The surface that this antibody covered on its target, an ABM domain-containing protein from Pseudomonadota, ran from a helical stretch across a proline-bearing loop to the neighbouring strands. The helical part offered leucines among glutamines and acidic residues, while the loop and strands were largely nonpolar. Every structure and binding outcome described here was computed, and none was measured.

The target sequence: MLLLLAQLQAKTAARGEVKTILERLVASTQDEAGNIFYAVHQQQDQPDNFMVYELYRDQAACDVHLQSEPVTAALQGMEALLENPPVITFCDTLAHTSMKA

The starting antibody Fv: VH: EVQLVQSGAEVKKPGESLKISCKGSGYNFRLYSMGWVRQMPGKGLEWMGLILPLTSNIEYSPSFQGQVTISADKSITTAYLQWSSLKASDTAMYYCARALNFRNLALASWGQGTLVTVSS VL: DIVMTQTPLSSPVTLGQPASISCRSSQSLVDRDGNNRLSWLQQRPGQPPRLLIYEASNRASGVPDRFSGSGAGTDFTLKISRVEAEDVGVYYCMQTLQFPLTFGGGTKVEIK

The predicted pose of the binder on its target:
Amino acid sequence: MLLLLAQLQAKTAARGEVKTILERLVASTQDEAGNIFYAVHQQQDQPDNFMVYELYRDQAACDVHLQSEPVTAALQGMEALLENPPVITFCDTLAHTSMKA
Amino acid sequence: EVQLVQSGAEVKKPGESLKISCKGSGYNFRLYSMGWVRQMPGKGLEWMGLILPLTSNIEYSPSFQGQVTISADKSITTAYLQWSSLKASDTAMYYCARALNFRNLALASWGQGTLVTVSS
Amino acid sequence: DIVMTQTPLSSPVTLGQPASISCRSSQSLVDRDGNNRLSWLQQRPGQPPRLLIYEASNRASGVPDRFSGSGAGTDFTLKISRVEAEDVGVYYCMQTLQFPLTFGGGTKVEIK
């Protein structure tokens, strides 16, 4: 399994619009067979900062997501709304729990 | 399908400026590094540098640092290679090439090349 | 800088016979994940280069299975099991482990 962590710092005035764009990405990613988990987080003490946890079966599944039209459109739409370009980090998953109710 | 379409051949004199282009299509332009490769007449390939359009981060080969400028315009999915003052030794074929994926810099897709001829 | 050395410089081959091209790097090309950051490119006469092999042994999309890559660390080989007329051209190895990215000097494959 492959983890992609994305960190985004919205401009304060655009925070709400960035949140909306990221929520739409969650919805579109629901249909990707190769995505295991996709979650958008907002930092509690710095709410302009968003973190996206993206878990994929493998590199090929991650590449399908990154090449997709929803991601292309989101990156284009957010460009003027962010303080800096997104920071993208890849991690190997070493361990995880089962889904809990 | 991934396509890289380069600007046409150029005939220039020493001291002139030049900006050549490489338009990418069929992929998420922001997420794939675009490299530039020189091939002098009858010679091998030389890596000049690359740009990641997402961040505008550029890495130059030390041999080309200060000799050329690499840039990109994300709105038209186009990368550029630029000289402020051409030399006769800049006569070569110039290729753009896209990295295989976000993490792997193997040069997977290539433009058709732009021949630059610089002569007195 | 990582120096890439290719041998032979020229490889004349009878049509239908195998060809073998060597590439040696001045230091190991193994990354932190254990992958060899070595690729092979083909340049047919008058054409741009084309990716054949990445990570030492993986064929790129659309590349015929007569092309195979092997090796690890500093020592890599490209093999063509049965050379066809369309395989004429210059073959380059390239390392993508560290900047600056560097090419080998090329090996010309031609039909004798």

HC and LC mark the antibody's heavy and light chains, each numbered sequentially as shown. In the starting model, CDR-H1 lay along the helical stretch, where HC Asn28 hydrogen-bonded to target Thr72 and the backbone of target Leu66. CDR-H2 met the loop, with HC Leu54 against target Leu75 and Pro86, and CDR-H3 reached the strand carrying target Ile88 and Phe90. From the framework, HC Lys74 formed a salt bridge with target Glu79. LC Asp33 sat close to the like charge of target Asp92. This design served as the initial running best.

The first mutant carried HC T55V in CDR-H2, where the threonine had rested against target Pro85. The modelled interaction got weaker. The antibody could no longer be placed with confidence, so the valine's contacts were unknown. Valine has nearly the shape of threonine, with a methyl in place of the hydroxyl, which suggested that polarity mattered here.

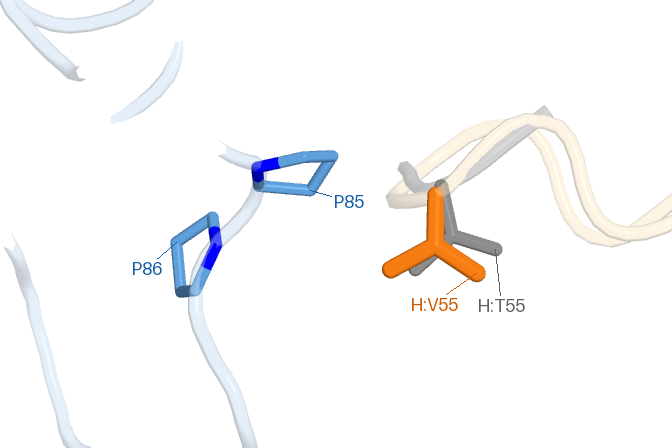
HC T55V laid onto the earlier design's pose near target Pro85 and Pro86, with the old side chain in gray, the new one in orange and target residues in blue. Each close-up shows one of several predicted models, with close polar atoms joined by dashes; the discussion ignores those that don't recur across predictions.

HC T55W replaced the same threonine, beside target Pro85, with a large indole ring. This was predicted to impair binding, and no reliable pose emerged. Aromatic rings often stack well on proline, but this one may have been too bulky or too hydrophobic for the site.

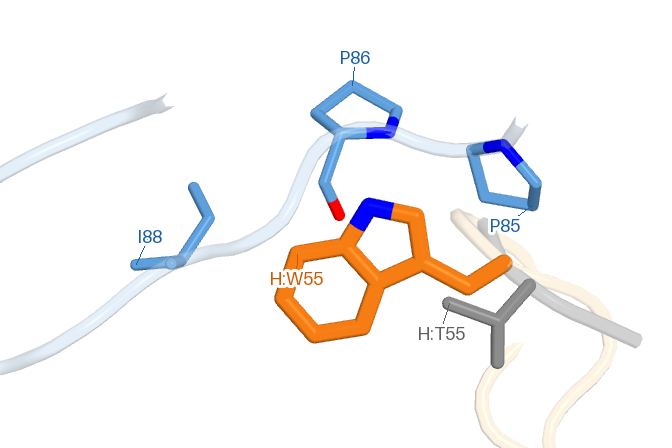
HC T55W with target Pro85, Pro86 and Ile88.

HC T55I kept the branched shape with which threonine had met target Pro85, in a longer, purely hydrocarbon side chain. The modelled interaction was weaker than that of the running best. The binding geometry was uncertain, though the loss of a polar group was again a plausible cause.

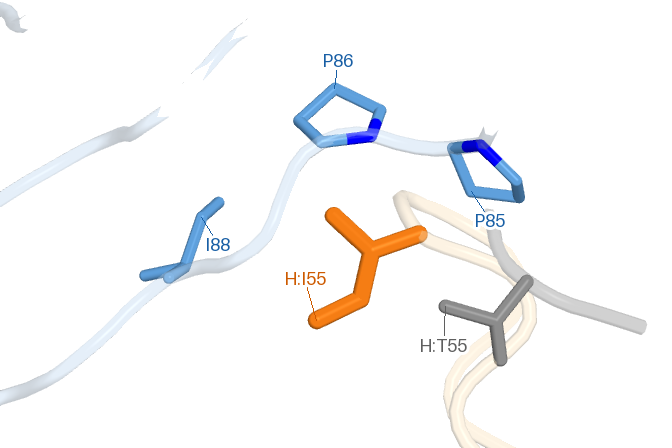
HC T55I beside target Pro85, Pro86 and Ile88.

In CDR-H3, HC R103Q changed an arginine that had hydrogen-bonded to target Gln59 and lain against target Phe90. The substitution was predicted to impair binding. No trustworthy contacts could be assigned to the glutamine. It can still donate hydrogen bonds, so the missing property was perhaps arginine's reach or its positive charge.

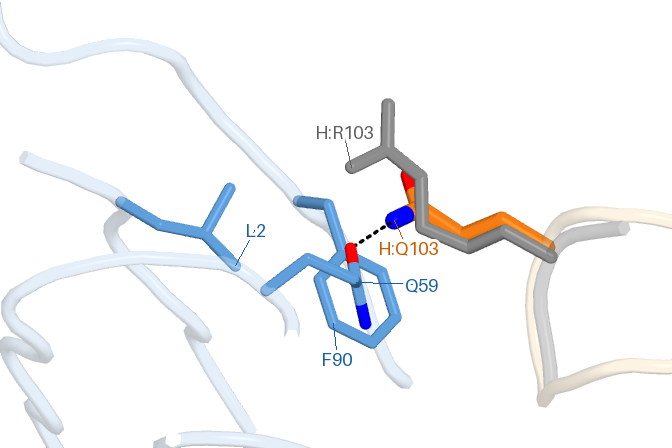
HC R103Q with target Leu2, Gln59 and Phe90.

HC L31R placed an arginine in CDR-H1, where leucine had nestled against target Leu66 and Leu75. The modelled interaction weakened, and the arrangement of the complex was left in doubt. A charged group pays heavily for leaving water, and the target's leucines probably offered nothing in compensation.

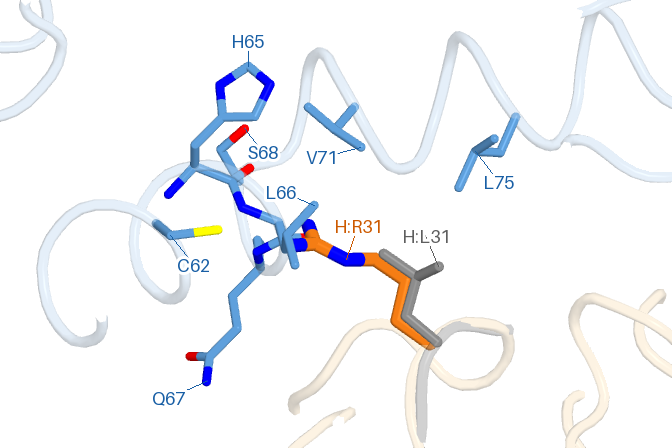
HC L31R laid onto the earlier design's pose, among target residues including Leu66, Val71 and Leu75.

Next door, HC R30M replaced an arginine that had run along target Leu75 and Gln76 and formed a salt bridge with target Glu79. Binding was predicted to be impaired, with no dependable pose to inspect. Methionine can mimic arginine's nonpolar stem but cannot pair with a carboxylate, which made the lost charge a likely explanation.

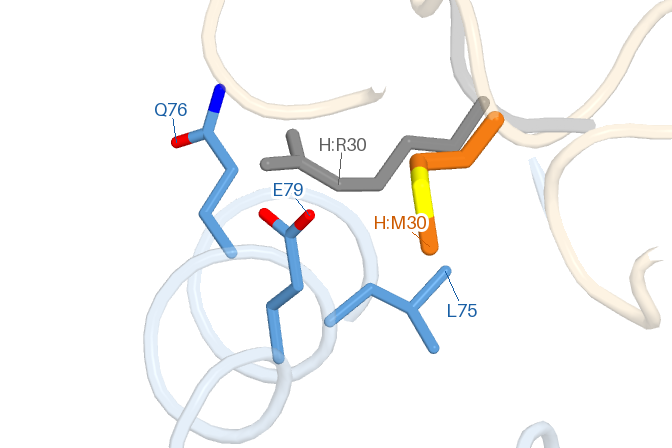
HC R30M with target Leu75, Gln76 and Glu79.

HC Y32S exchanged a CDR-H1 tyrosine that had both touched target Gln67 and hydrogen-bonded to it. The modelled interaction got weaker, and the serine's position on the target could not be established. A hydroxyl so close to the backbone was apparently no substitute for a side chain able to cover the glutamine.

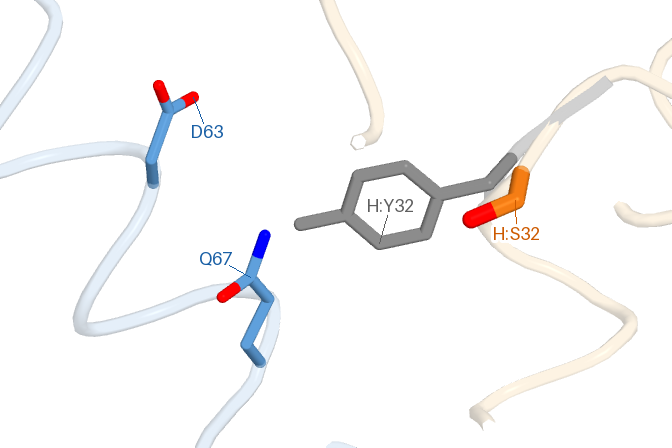
HC Y32S near target Asp63 and Gln67.

Back in CDR-H2, HC T55F put a phenyl ring where threonine had contacted target Pro85. The substitution was predicted to impair binding and gave no convincing model of the complex. Hydrophobic replacements of quite different sizes had now fared poorly here, so bulk alone seemed an insufficient explanation.

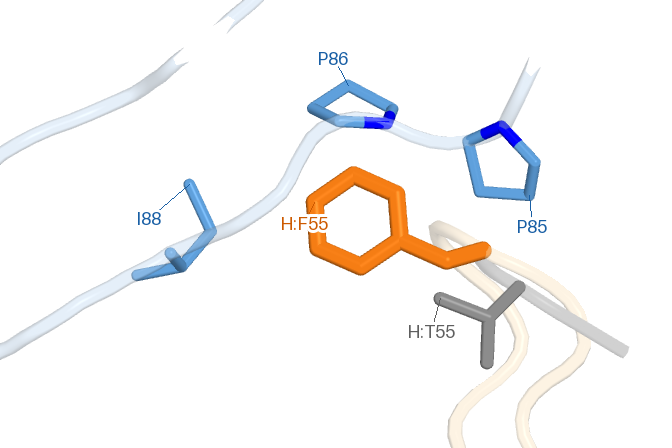
HC T55F with target Pro85, Pro86 and Ile88.

HC Y32H offered a smaller ring in place of the tyrosine that had leaned on target Gln67 and hydrogen-bonded to it. The modelled interaction became weaker, leaving the starting design as the running best. The pose was too uncertain to interpret. Aromaticity and hydrogen-bonding ability did not appear sufficient, and histidine, like serine, may have supplied too little nonpolar surface.

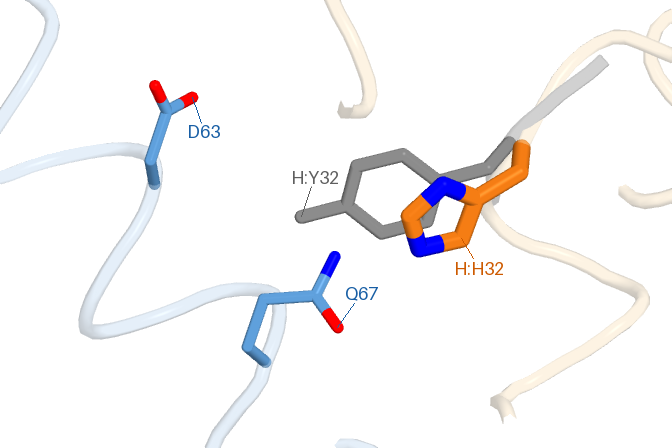
HC Y32H near target Asp63 and Gln67.

HC T55N swapped the threonine against target Pro85 for a short side chain ending in an amide. The modelled interaction got far stronger, and this mutant became the running best. The asparagine still touched Pro85. Elsewhere, HC Asn101 gained contact with target Gln59, while HC Lys74 lost its close packing against target Glu79. These modest shifts did not explain so large a gain, but the series suggested that the position suited a small, distinctly polar residue.

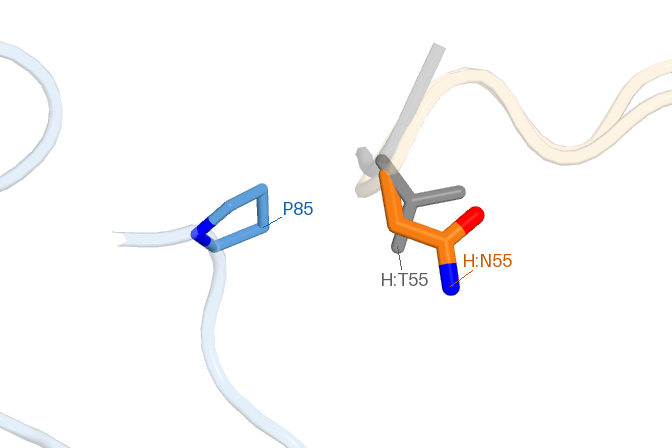
HC T55N beside target Pro85.

With HC Asn55 carried forward, HC L31M changed the leucine that sat against target Leu66 and Leu75. Predicted binding was about the same, and the leucine was retained. Methionine reached the same target residues. Taken with the arginine mutant, this implied that nonpolar character mattered more here than exact shape.

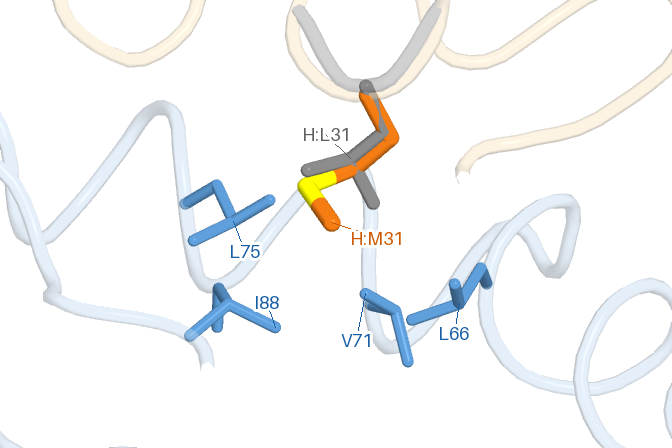
HC L31M with target Leu66, Val71, Leu75 and Ile88.

HC Y32L put an aliphatic side chain in place of the tyrosine, with its packing and hydrogen bond to target Gln67. This was predicted to improve binding greatly, and the running best became HC T55N+Y32L. Leucine kept the packing without the side-chain hydrogen bond, while HC Asn28 gained a backbone hydrogen bond to Gln67. The contact between HC Asn101 and target Gln59 disappeared. Leucine may have provided nonpolar cover that serine and histidine lacked, while letting CDR-H1 settle better than tyrosine did. Serine and histidine, however, had been tested without HC Asn55, so the comparison was imperfect.

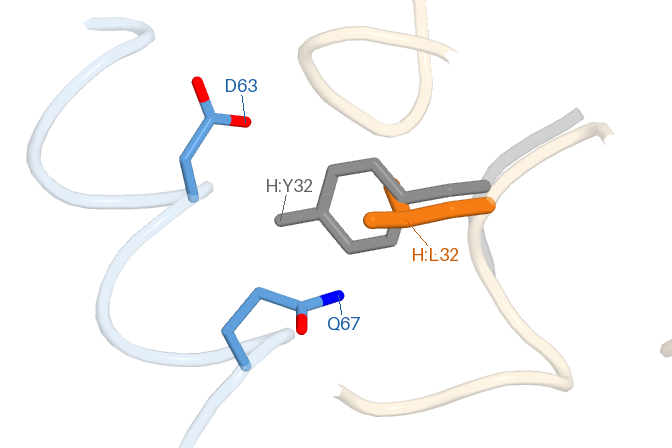
HC Y32L near target Asp63 and Gln67.

HC R103F introduced an aromatic ring where arginine had bonded to target Gln59 and rested on target Phe90. The modelled interaction got far weaker. The antibody adopted a different pose, with the phenylalanine among target Met78, Glu79, Leu82, Pro85 and Pro86. Arginine's polar end had probably helped to fix CDR-H3 in place, and the new contacts did not make up for the original arrangement.

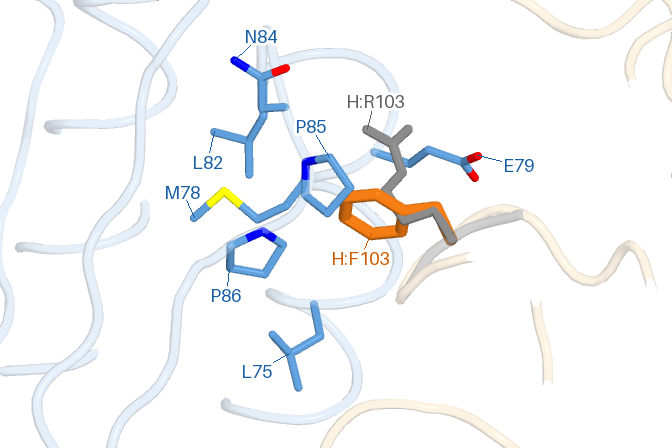
HC R103F, with the earlier binder laid onto the mutant's pose, among target residues including Met78, Glu79, Leu82, Pro85 and Pro86.

HC F102I altered the adjacent CDR-H3 residue, which in the running best touched target Leu66, Ile88 and Phe90. The modelled interaction was essentially unchanged, so phenylalanine stayed. Isoleucine held on to Leu66 and Phe90, and HC Leu54 picked up Ile88. HC Arg103 gained contact with target Leu2, while HC Asn101 met target Gln59 but lost a hydrogen bond to target Asp63. The neighbours seemed able to compensate for a smaller hydrophobic residue.

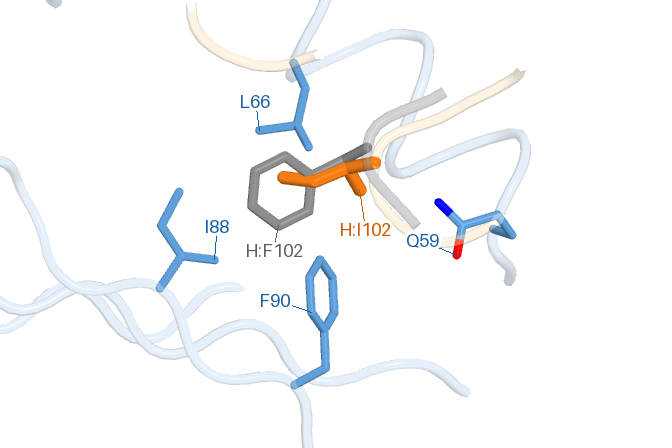
HC F102I with target Gln59, Leu66, Ile88 and Phe90.

HC N101T replaced the CDR-H3 asparagine that lay against target Asp63 and hydrogen-bonded to it. The substitution was predicted to improve binding and joined the running best. Threonine remained against Asp63 without the hydrogen bond, so the contacts did not account for the gain. An exposed hydrogen bond competes with water and can be worth little, and threonine may simply have suited the loop's conformation better.

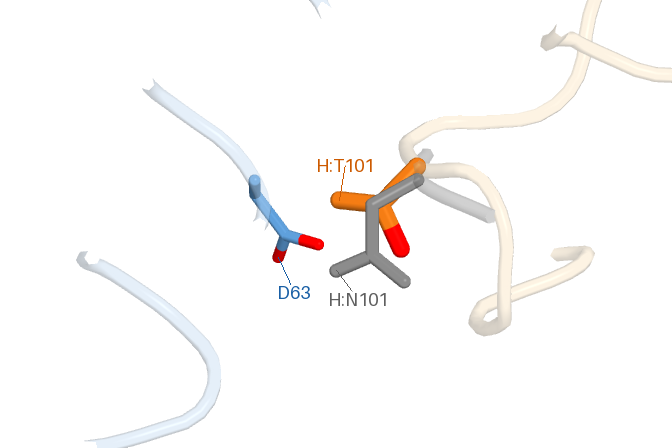
HC N101T beside target Asp63.

On that background, HC R103M put a long, flexible, neutral side chain in place of the arginine spanning target Gln59 and Phe90. It was predicted to impair binding severely. Methionine preserved the contact with Phe90 but not the hydrogen bond to Gln59, and a salt bridge that LC Arg32 had by then formed with target Asp92 was also lost. Together with glutamine and phenylalanine, this suggested that the site relied on arginine's combination of length, charge and hydrogen-bond donors.

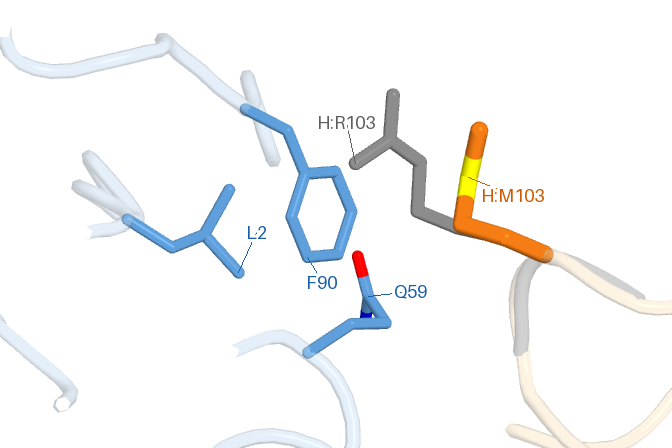
HC R103M with target Leu2, Gln59 and Phe90.

HC T101H brought an imidazole ring to the position where threonine touched target Asp63. The modelled interaction stayed about as strong, and the running best was kept. Histidine made the same contact, which argued against small size or branching as the sole source of threonine's advantage over asparagine.

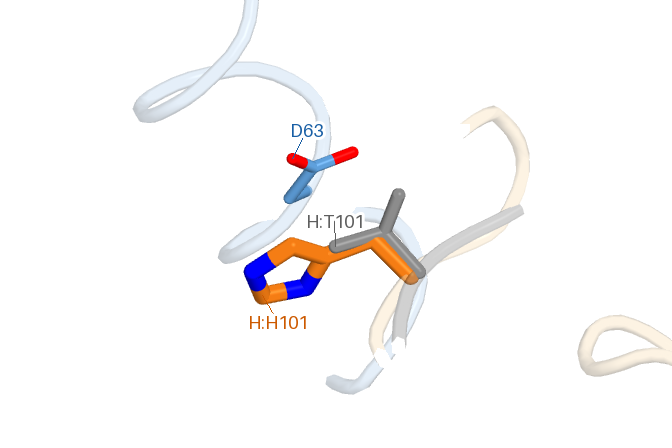
HC T101H beside target Asp63.

The best design overall was HC T55N+Y32L+N101T with an unchanged LC. Its modelled interaction was far stronger than that of the starting antibody, and its interface was predicted with confidence.

Its sequence: VH: EVQLVQSGAEVKKPGESLKISCKGSGYNFRLLSMGWVRQMPGKGLEWMGLILPLNSNIEYSPSFQGQVTISADKSITTAYLQWSSLKASDTAMYYCARALTFRNLALASWGQGTLVTVSS VL: DIVMTQTPLSSPVTLGQPASISCRSSQSLVDRDGNNRLSWLQQRPGQPPRLLIYEASNRASGVPDRFSGSGAGTDFTLKISRVEAEDVGVYYCMQTLQFPLTFGGGTKVEIK

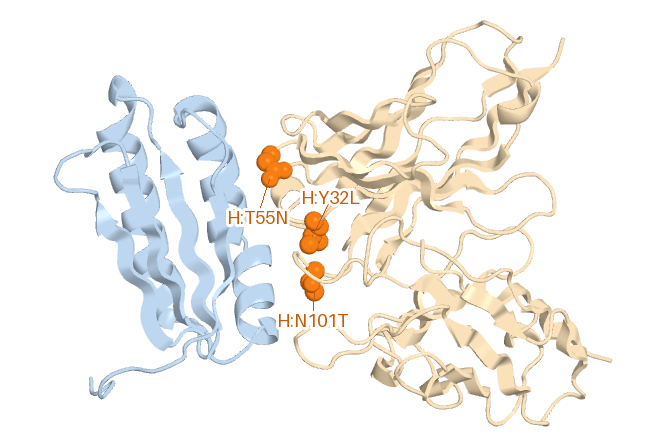
The whole final complex, with the target in pale blue, the antibody in pale orange and the side chains of HC T55N+Y32L+N101T as orange spheres.

Taken together, the predictions favored an HC-dominated interface with a nonpolar centre and specific polar residues around it. HC Leu31, Leu54 and Phe102 covered the patch formed by target Leu66, Leu75, Pro86, Ile88 and Phe90, with methionine tolerated at HC 31 and isoleucine at HC 102. Arginine was preferred at HC 30, facing target Glu79, and at HC 103, facing target Gln59 and Phe90. HC Asn28, HC Lys74 and LC Arg32 added polar contacts, and LC Asp33 remained near the like charge of target Asp92, but these residues, like HC Leu54, were never varied.

The largest predicted gains came from a small polar asparagine at HC 55, beside target Pro85, and an aliphatic leucine at HC 32, against target Gln67. At HC 101, next to target Asp63, threonine was favored over asparagine, and histidine served about as well. The choices that the predictions disfavored were hydrophobic residues at HC 55, serine or histidine at HC 32, a charged residue such as arginine at HC 31, and neutral replacements for the arginines at HC 30 and HC 103.